Q: How does a small helical binder grip a site made largely of strands, where serines, threonines and charged side chains surround a few greasy ones? The target is a DUF2590 family protein from Oceanospirillaceae.

Its sequence is: MSTYIDLLIENDDIVTDDAGQPLLITDRDVIAQDINHAIRESGLLSDLIGERNQQRRAMIRKKLRTVVENDSRVTPGTSSVSETLSSTKEIYLVITAETEFGLITIGAN

The starting minibinder, of 72 residues, is: MSEVEKKLEEYLKKEGLEDKVEEILEAYRKGDLNNILYKIWEFYKKKGKSRENLEKSGEVAAEVVFIIKENQ

Predicted starting complex, target first:
């Protein structure tokens, strides 16, 4: 049984299904949404995007893992922050962590 | 099979995930990125609980996301 249900809200509006009912966020989605907010509030994504030094990038990714694992619902030691760099300089960031409700994924551009 | 699917298959085989190719391609066809990431995570979880396996899972996941996003 889900223990964390919240309304999915976009652009200050409640997101609804085709029948006009509010969409419900599962326990994992609530945790992922909360952690995504904490990540954005940390300013670490801006730090990472602007950093060219690989050692300092690794430190920023470690700080991101700390932000993720500060959430008490995340199992300690299970977070991962990975990035990939294309030849055309796009960065794709994948953040994952384990919770009692399973794996959560947090995409950050 | 699409160009993206061919690239996904090639990469996954290179990384040793050939047994997950069909499951991941099926999830890709459904547009279910979270399930793709779950299948990659599950593969490395079964190899053992270690920081090395966890980090490799993230690297493979990031490359798969790159392949998908860059070829849309």
């Amino acid at each position: 049984m889900s223990t964390y249900i919240d309304l999915l809200i976009e652009n200050d509006d409640i997101v609804t299904d085709d029948a006009g009912q509010p969409l419900l966020i599962t326990d994992r989605d609530v945790i992922a949404q909360d952690i995504n907010h904490a990540i954005r509030e940390s300013g670490l994504l801006s730090d990472l995007i602007g950093e060219r030094n690989q050692q300092r990038r690794a430190m920023i990714r470690k700080k991101l893992r700390t932000v993720v694992e500060n959430d008490s619902r995340v199992t300690p030691g299970t977070s991962s922050v990975s990035e990939t760099l294309s030849s055309t300089k796009e960065i794709y960031l994948v953040i994952t962590a384990e919770t009692e409700f399973g794996l959560i994924t947090i995409g950050a551009n | 099979m699409s160009e993206v699917e061919k690239k996904l298959e090639e990469y996954l085989k290179k990384e040793g995930l050939e047994d997950k190719v069909e499951e991941i391609l099926e999830a890709y066809r459904k547009g279910d990125l979270n399930n793709i990431l779950y299948k990659i995570w599950e593969f490395y979880k079964k190899k053992g609980k270690s920081r090395e396996n966890l980090e490799k899972s993230g690297e493979v996941a990031a490359e798969v996301v790159f392949i998908i996003k860059e070829n849309q």

A: It has to cover nonpolar surface without stranding polar groups away from water, and it approaches with helices 3 and 4. All structures and binding effects here come from computational prediction, not from experiment. Each mutant is built on and compared with the best design so far, the template.

Q: Tell me plainly whether Y38M, K45H and K69L together help or harm binding.

A: They are predicted to harm it. In helix 3, His45 loses the salt bridge Lys45 makes to target Glu98, and binder Trp41 loses its hydrogen bond to that glutamate. Met38, like the tyrosine, only grazes the target, and Leu69 still lies against target Tyr92. The losses at Glu98 are a plausible cause, though no mutation is isolated.

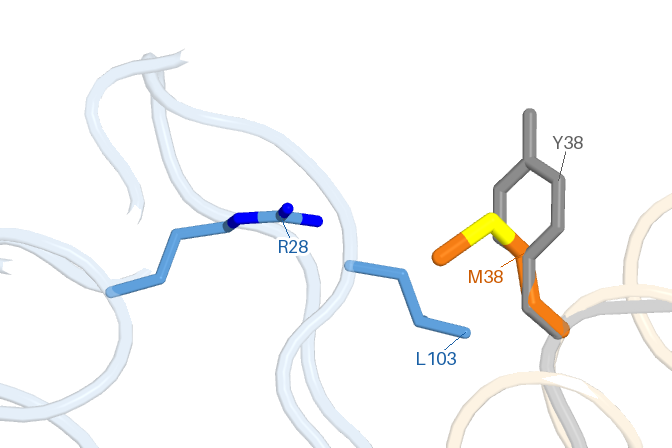
Y38M near target Arg28 and Leu103, with the old binder overlaid on the new pose, the old side chain gray, the new orange and target residues blue. Here and below, any dashes link polar atoms that lie close in one sampled model; the text counts only contacts that most of the models share.

Q: Are E15Q, A62V and F66K likely to make the binder stickier?

A: Yes, it is predicted to be stickier, and this becomes the template. In helix 4, Ala62 touches only target Ser82, whereas Val62 also reaches Glu83, Thr84, Tyr92, Leu93 and Val94, apparently filling spare room over the strands. Binder Lys66 gives up target Ser86 but hydrogen-bonds to the backbone of Leu85. Position 15, in helix 1, has no lasting contact either way.

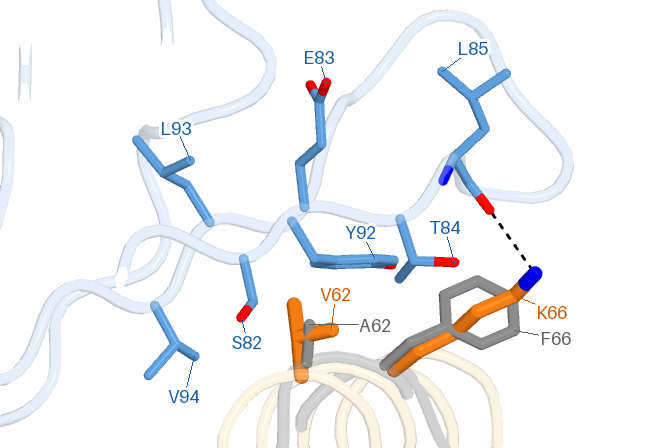
A62V and F66K against target Ser82 to Leu85 and Tyr92 to Val94.

Q: Is the V62N mutant likely to gain or lose affinity?

A: It is expected to lose a great deal, and no reliable complex emerges. Asparagine is close to valine in size, so the likely trouble is burying an amide without suitable hydrogen-bond partners.

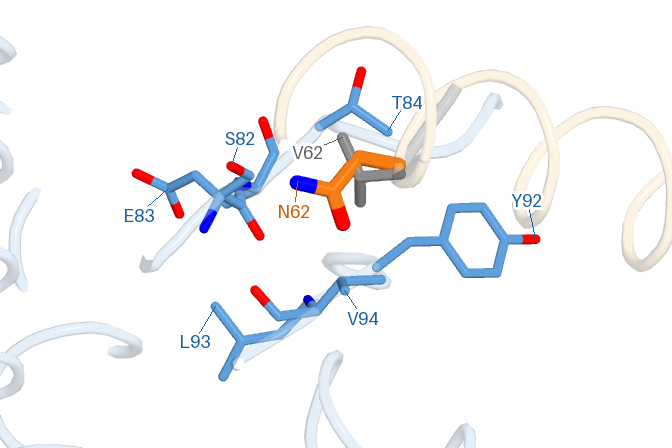
V62N overlaid on the template's pose, near target Ser82, Thr84 and Val94.

Q: How would you describe the impact of V62R with E63R?

A: Strongly negative, by prediction. The binder cannot be placed with confidence. The template's Val62 packing and the hydrogen bond from its Glu63 to target Thr84 are both at stake. A long, charged arginine probably fits poorly in valine's space, but the two effects cannot be separated.

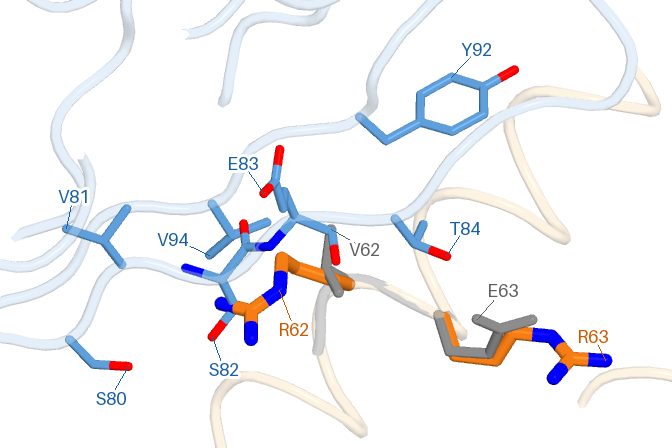
V62R and E63R overlaid on the template's pose, near target Ser80 to Thr84, Tyr92 and Val94.

Q: Does the reversal K66F help or harm?

A: It helps in the model, giving a new template that keeps Gln15 and Val62. Phe66 gives up lysine's bond to target Leu85 and lies across Thr84, Ser86 and Tyr92. Binder Val65 also reaches that tyrosine, although Val62 loses target Leu93 and binder Glu63 loses its hydrogen bond. A broad ring seems worth more here than those polar links, which suggests that the earlier gain comes from A62V.

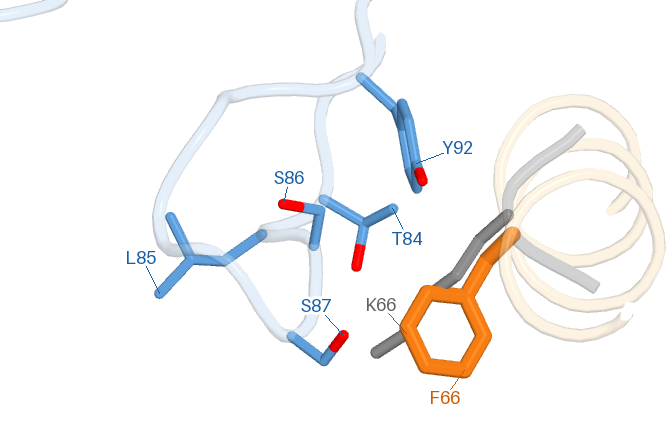
K66F beside target Thr84 to Ser87 and Tyr92.

Q: Is Y38W with G58S likely to make the binder stickier?

A: No, it is predicted to be far less sticky, with no dependable binding pose. In the template, Tyr38 rests on target Leu103, and the backbone of binder Gly58 hydrogen-bonds to target Ser82. Glycine lets a helix approach closely, so a side chain may obstruct it, though the tryptophan could contribute too.

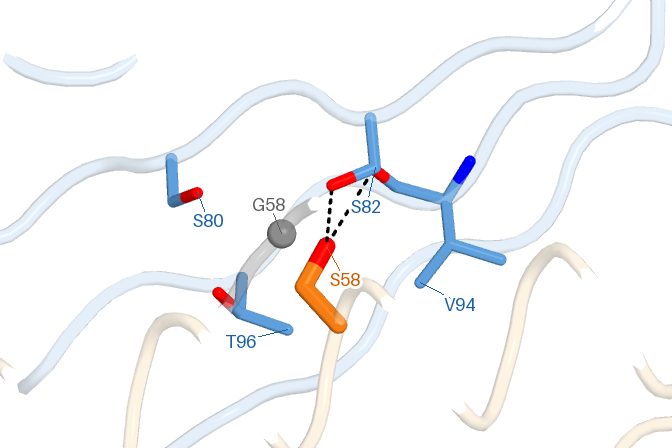
G58S facing target Ser80, Ser82, Val94 and Thr96.

Q: Assess whether N34Y with E55D gains or loses affinity.

A: A large gain is predicted, and both mutations enter the template. Asn34, in helix 3, offers just a hydrogen bond to target Thr105. Tyr34 lies against target Arg28, Leu103 and Thr105, and hydrogen-bonds to Arg28 and the Leu103 backbone. Binder Asp55 only brushes target Ser82, and binder Val65 slips off target Tyr92, so the new tyrosine is the likelier source.

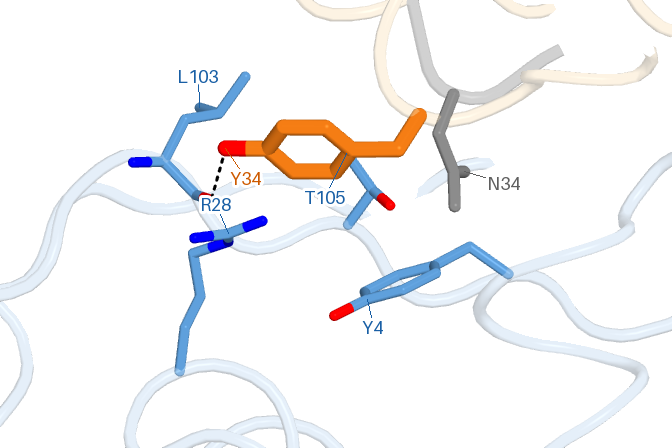
N34Y among target Tyr4, Arg28, Leu103 and Thr105.

Q: What is the impact of Y38Q with F66I?

A: Negative, the prediction says. Gln38 scarcely reaches target Leu103, where tyrosine sits firmly, and Ile66 lacks the contact Phe66 now has with target Leu85. Binder Glu70 also lets go of target Tyr92. Renewed contacts from binder Glu63 and Val65 apparently cannot make up for removing the rings.

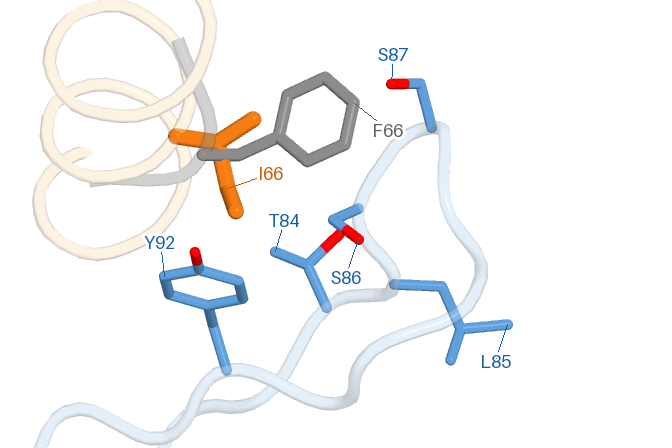
F66I beside target Thr84 to Ser87 and Tyr92.

Q: Tell me plainly whether Y38W alone helps or harms.

A: It harms predicted binding. Either ring lies against target Leu103, so the contacts do not explain why. The loss is smaller than with G58S included, which points to serine as an added burden, although the templates differ.

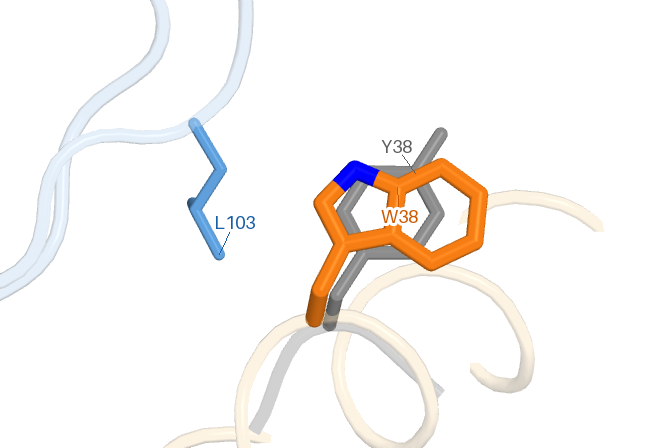
Y38W beside target Leu103.

Q: Is Y34D likely to make the binder stickier?

A: No, it is expected to be less sticky. Asp34 hydrogen-bonds to target Thr105 but loses tyrosine's hold on Arg28 and Leu103. No salt bridge to that arginine appears, perhaps because aspartate is too short.

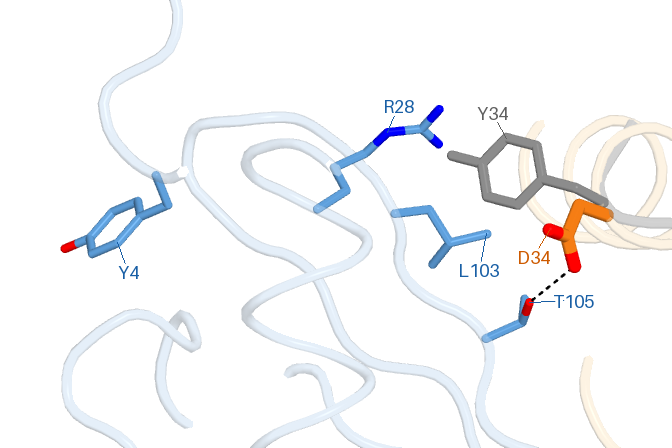
Y34D among target Tyr4, Arg28, Leu103 and Thr105.

Q: Does D32T with V62T stand to gain or lose affinity?

A: It loses heavily in the prediction, leaving no trustworthy pose. Binder Asp32 sits in a loop without steady target contact, so suspicion falls on position 62, where a hydroxyl replaces one of valine's methyl groups.

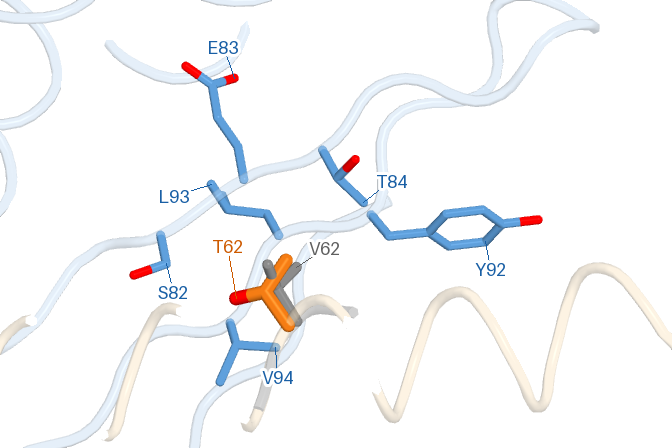
V62T near target Ser82 to Thr84 and Tyr92 to Val94.

Q: How would you describe the impact of G31T, L54T and V62Y?

A: Very negative, as modelled, and the binder finds no convincing position. Its loop residue Gly31 has no stable contact, but Leu54 covers target Thr78 and Ser80. Threonine may cover them poorly, and tyrosine may overfill valine's space; the blame cannot be divided.

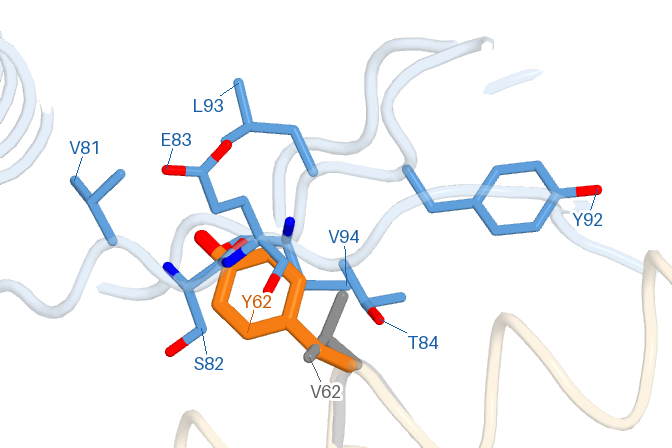
V62Y overlaid on the template's pose, near target Val81 to Thr84 and Tyr92 to Val94.

Q: Do V62A and F66K together help or harm?

A: They harm computed binding. Ala62 keeps only target Ser82 and Thr84 from valine's wider footprint. Lys66 bonds to the target Leu85 backbone but leaves Ser86, and binder Glu70 loses its hydrogen bond to target Tyr92. Alanine seems to fit while leaving room unfilled.

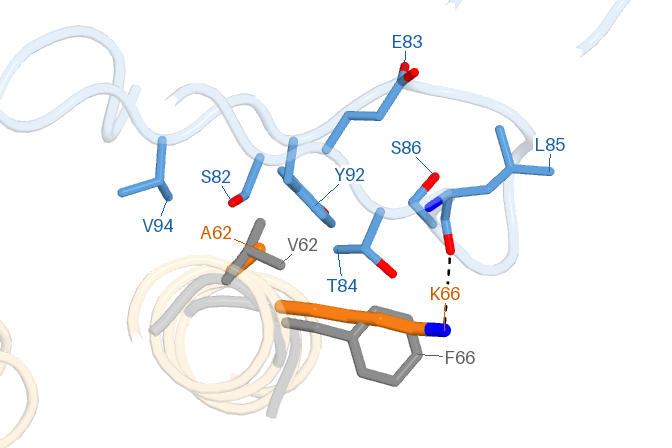
V62A and F66K against target Ser82 to Ser86, Tyr92 and Val94.

Q: Is V62T by itself likely to make the binder stickier?

A: No, much less sticky is the prediction. The binder shifts, Thr62 loses target Tyr92 and Leu93, and binder Arg51, Phe66 and Glu70 each shed packing. Threonine has nearly valine's shape, so this suggests the spot needs a nonpolar side chain despite the target hydroxyls around it.

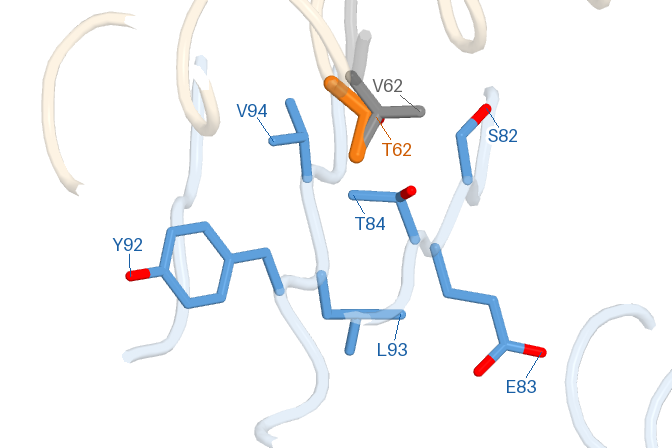
V62T facing target Ser82 to Thr84 and Tyr92 to Val94.

Q: Assess whether Y34F with E59D gains or loses affinity.

A: It is expected to lose affinity. Phe34 stays on target Leu103 and Thr105, but loses tyrosine's hydrogen bonds and its contact with Arg28. Binder Asp59 gains hydrogen bonds to target Ser82, which glutamate only skims, so the missing hydroxyl is the more plausible cause.

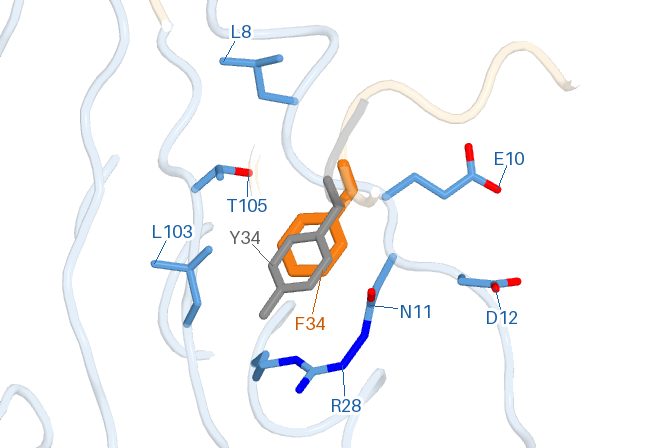
Y34F with nearby target residues including Arg28, Leu103 and Thr105.

Q: What impact do R51K, G58A and V62A have?

A: A severely negative one is predicted, with no credible complex. Binder Arg51 hydrogen-bonds to the target's loop backbone at Gly77 and Ser79, despite the like charge of target Arg65 nearby. Lysine may not reproduce those bonds, Ala58 may crowd the strand, and Ala62 offers less packing. Any of these could contribute.

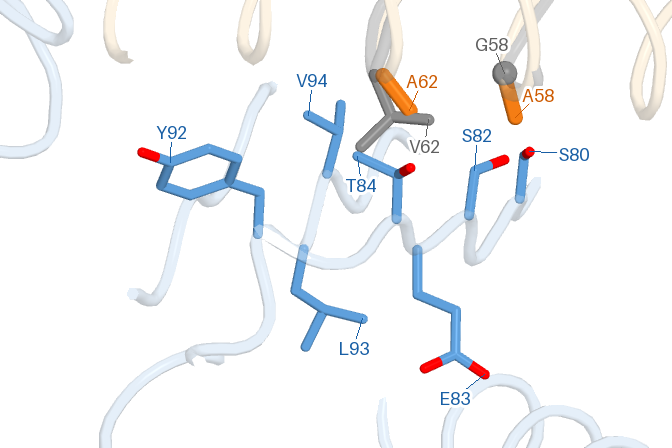
V62A and G58A overlaid on the template's pose, near target Ser80, Ser82, Thr84 and Val94.

Q: Tell me plainly whether K45H with Q72E helps or harms.

A: It greatly harms modelled binding. His45 hardly reaches target Glu98, and binder Arg51 and Glu70 lose some packing. Position 72, at the binder's end, has no steady contact. Histidine is shorter than lysine and mostly neutral, so the broken salt bridge is the likely cause.

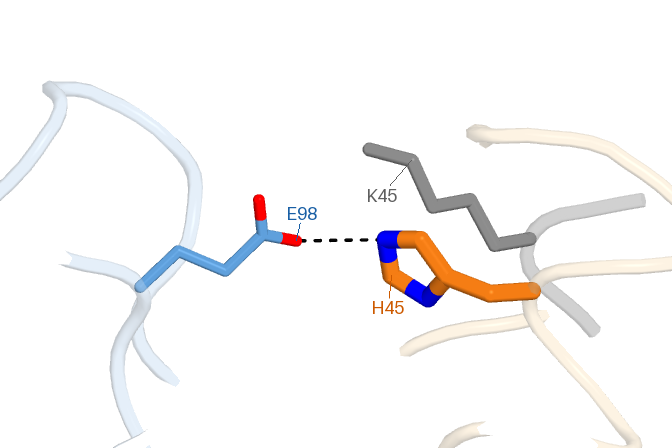
K45H beside target Glu98.

Q: Is L54A likely to make the binder stickier?

A: No, it is predicted to be far less sticky, and the pose becomes uncertain. Leucine reaches from helix 4 to target Thr78 and Ser80, a gap alanine presumably cannot span. Even polar residues offer carbon surface worth covering.

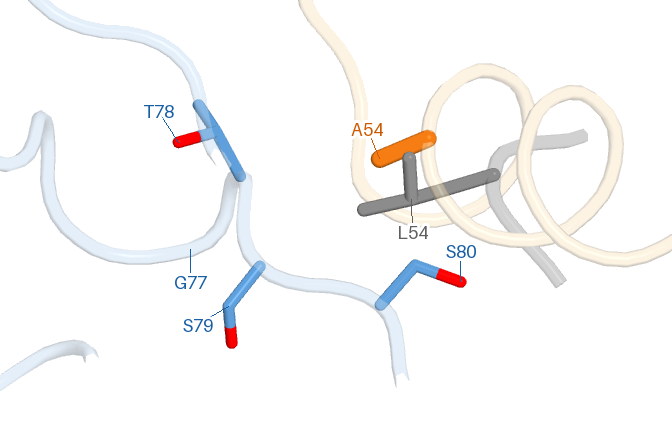
L54A beside target Gly77 to Ser80.

Q: Is the mutant with K45G, E63H and I68F likely to gain or lose affinity?

A: A large loss is expected. Gly45 has no salt bridge to target Glu98, binder His63 loses a faint touch on target Thr84, and binder position 68 stays out of contact. Binder Tyr34, Arg51 and Phe66 also lose packing. The missing charge fits the other Lys45 mutants, though none isolates it, and glycine may also loosen the helix.

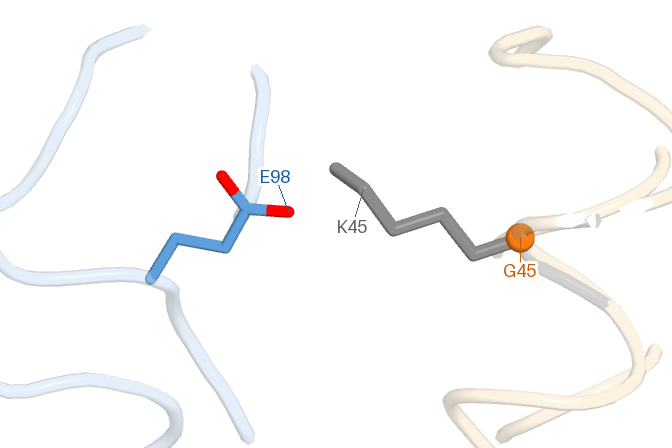
K45G beside target Glu98.

Q: Which design comes out best?

A: The template carrying E15Q, N34Y, E55D and A62V, which is predicted to bind far better than the start.

Its sequence is: MSEVEKKLEEYLKKQGLEDKVEEILEAYRKGDLYNILYKIWEFYKKKGKSRENLDKSGEVAVEVVFIIKENQ

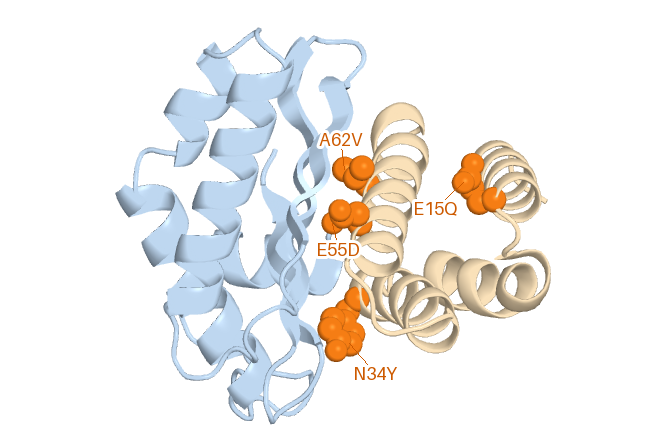
The final complex, with the target pale blue, the binder pale orange and side chains that differ from the start as orange spheres.

Q: What does this target want from a binder?

A: On binder helix 4, the predictions favor compact, nonpolar valine at 62, leucine's reach at 54, and phenylalanine at 66 against target Tyr92. On helix 3, they favor tyrosine at 34, supplying both ring and hydroxyl near target Arg28, and tyrosine at 38 over target Leu103. Combined mutants also support keeping binder Gly58, Arg51 and Lys45, the last paired with target Glu98. The predictions argue most strongly against a polar or bulky side chain at 62, shortening Leu54 and, less certainly, adding a side chain at 58 or removing the charge at 45.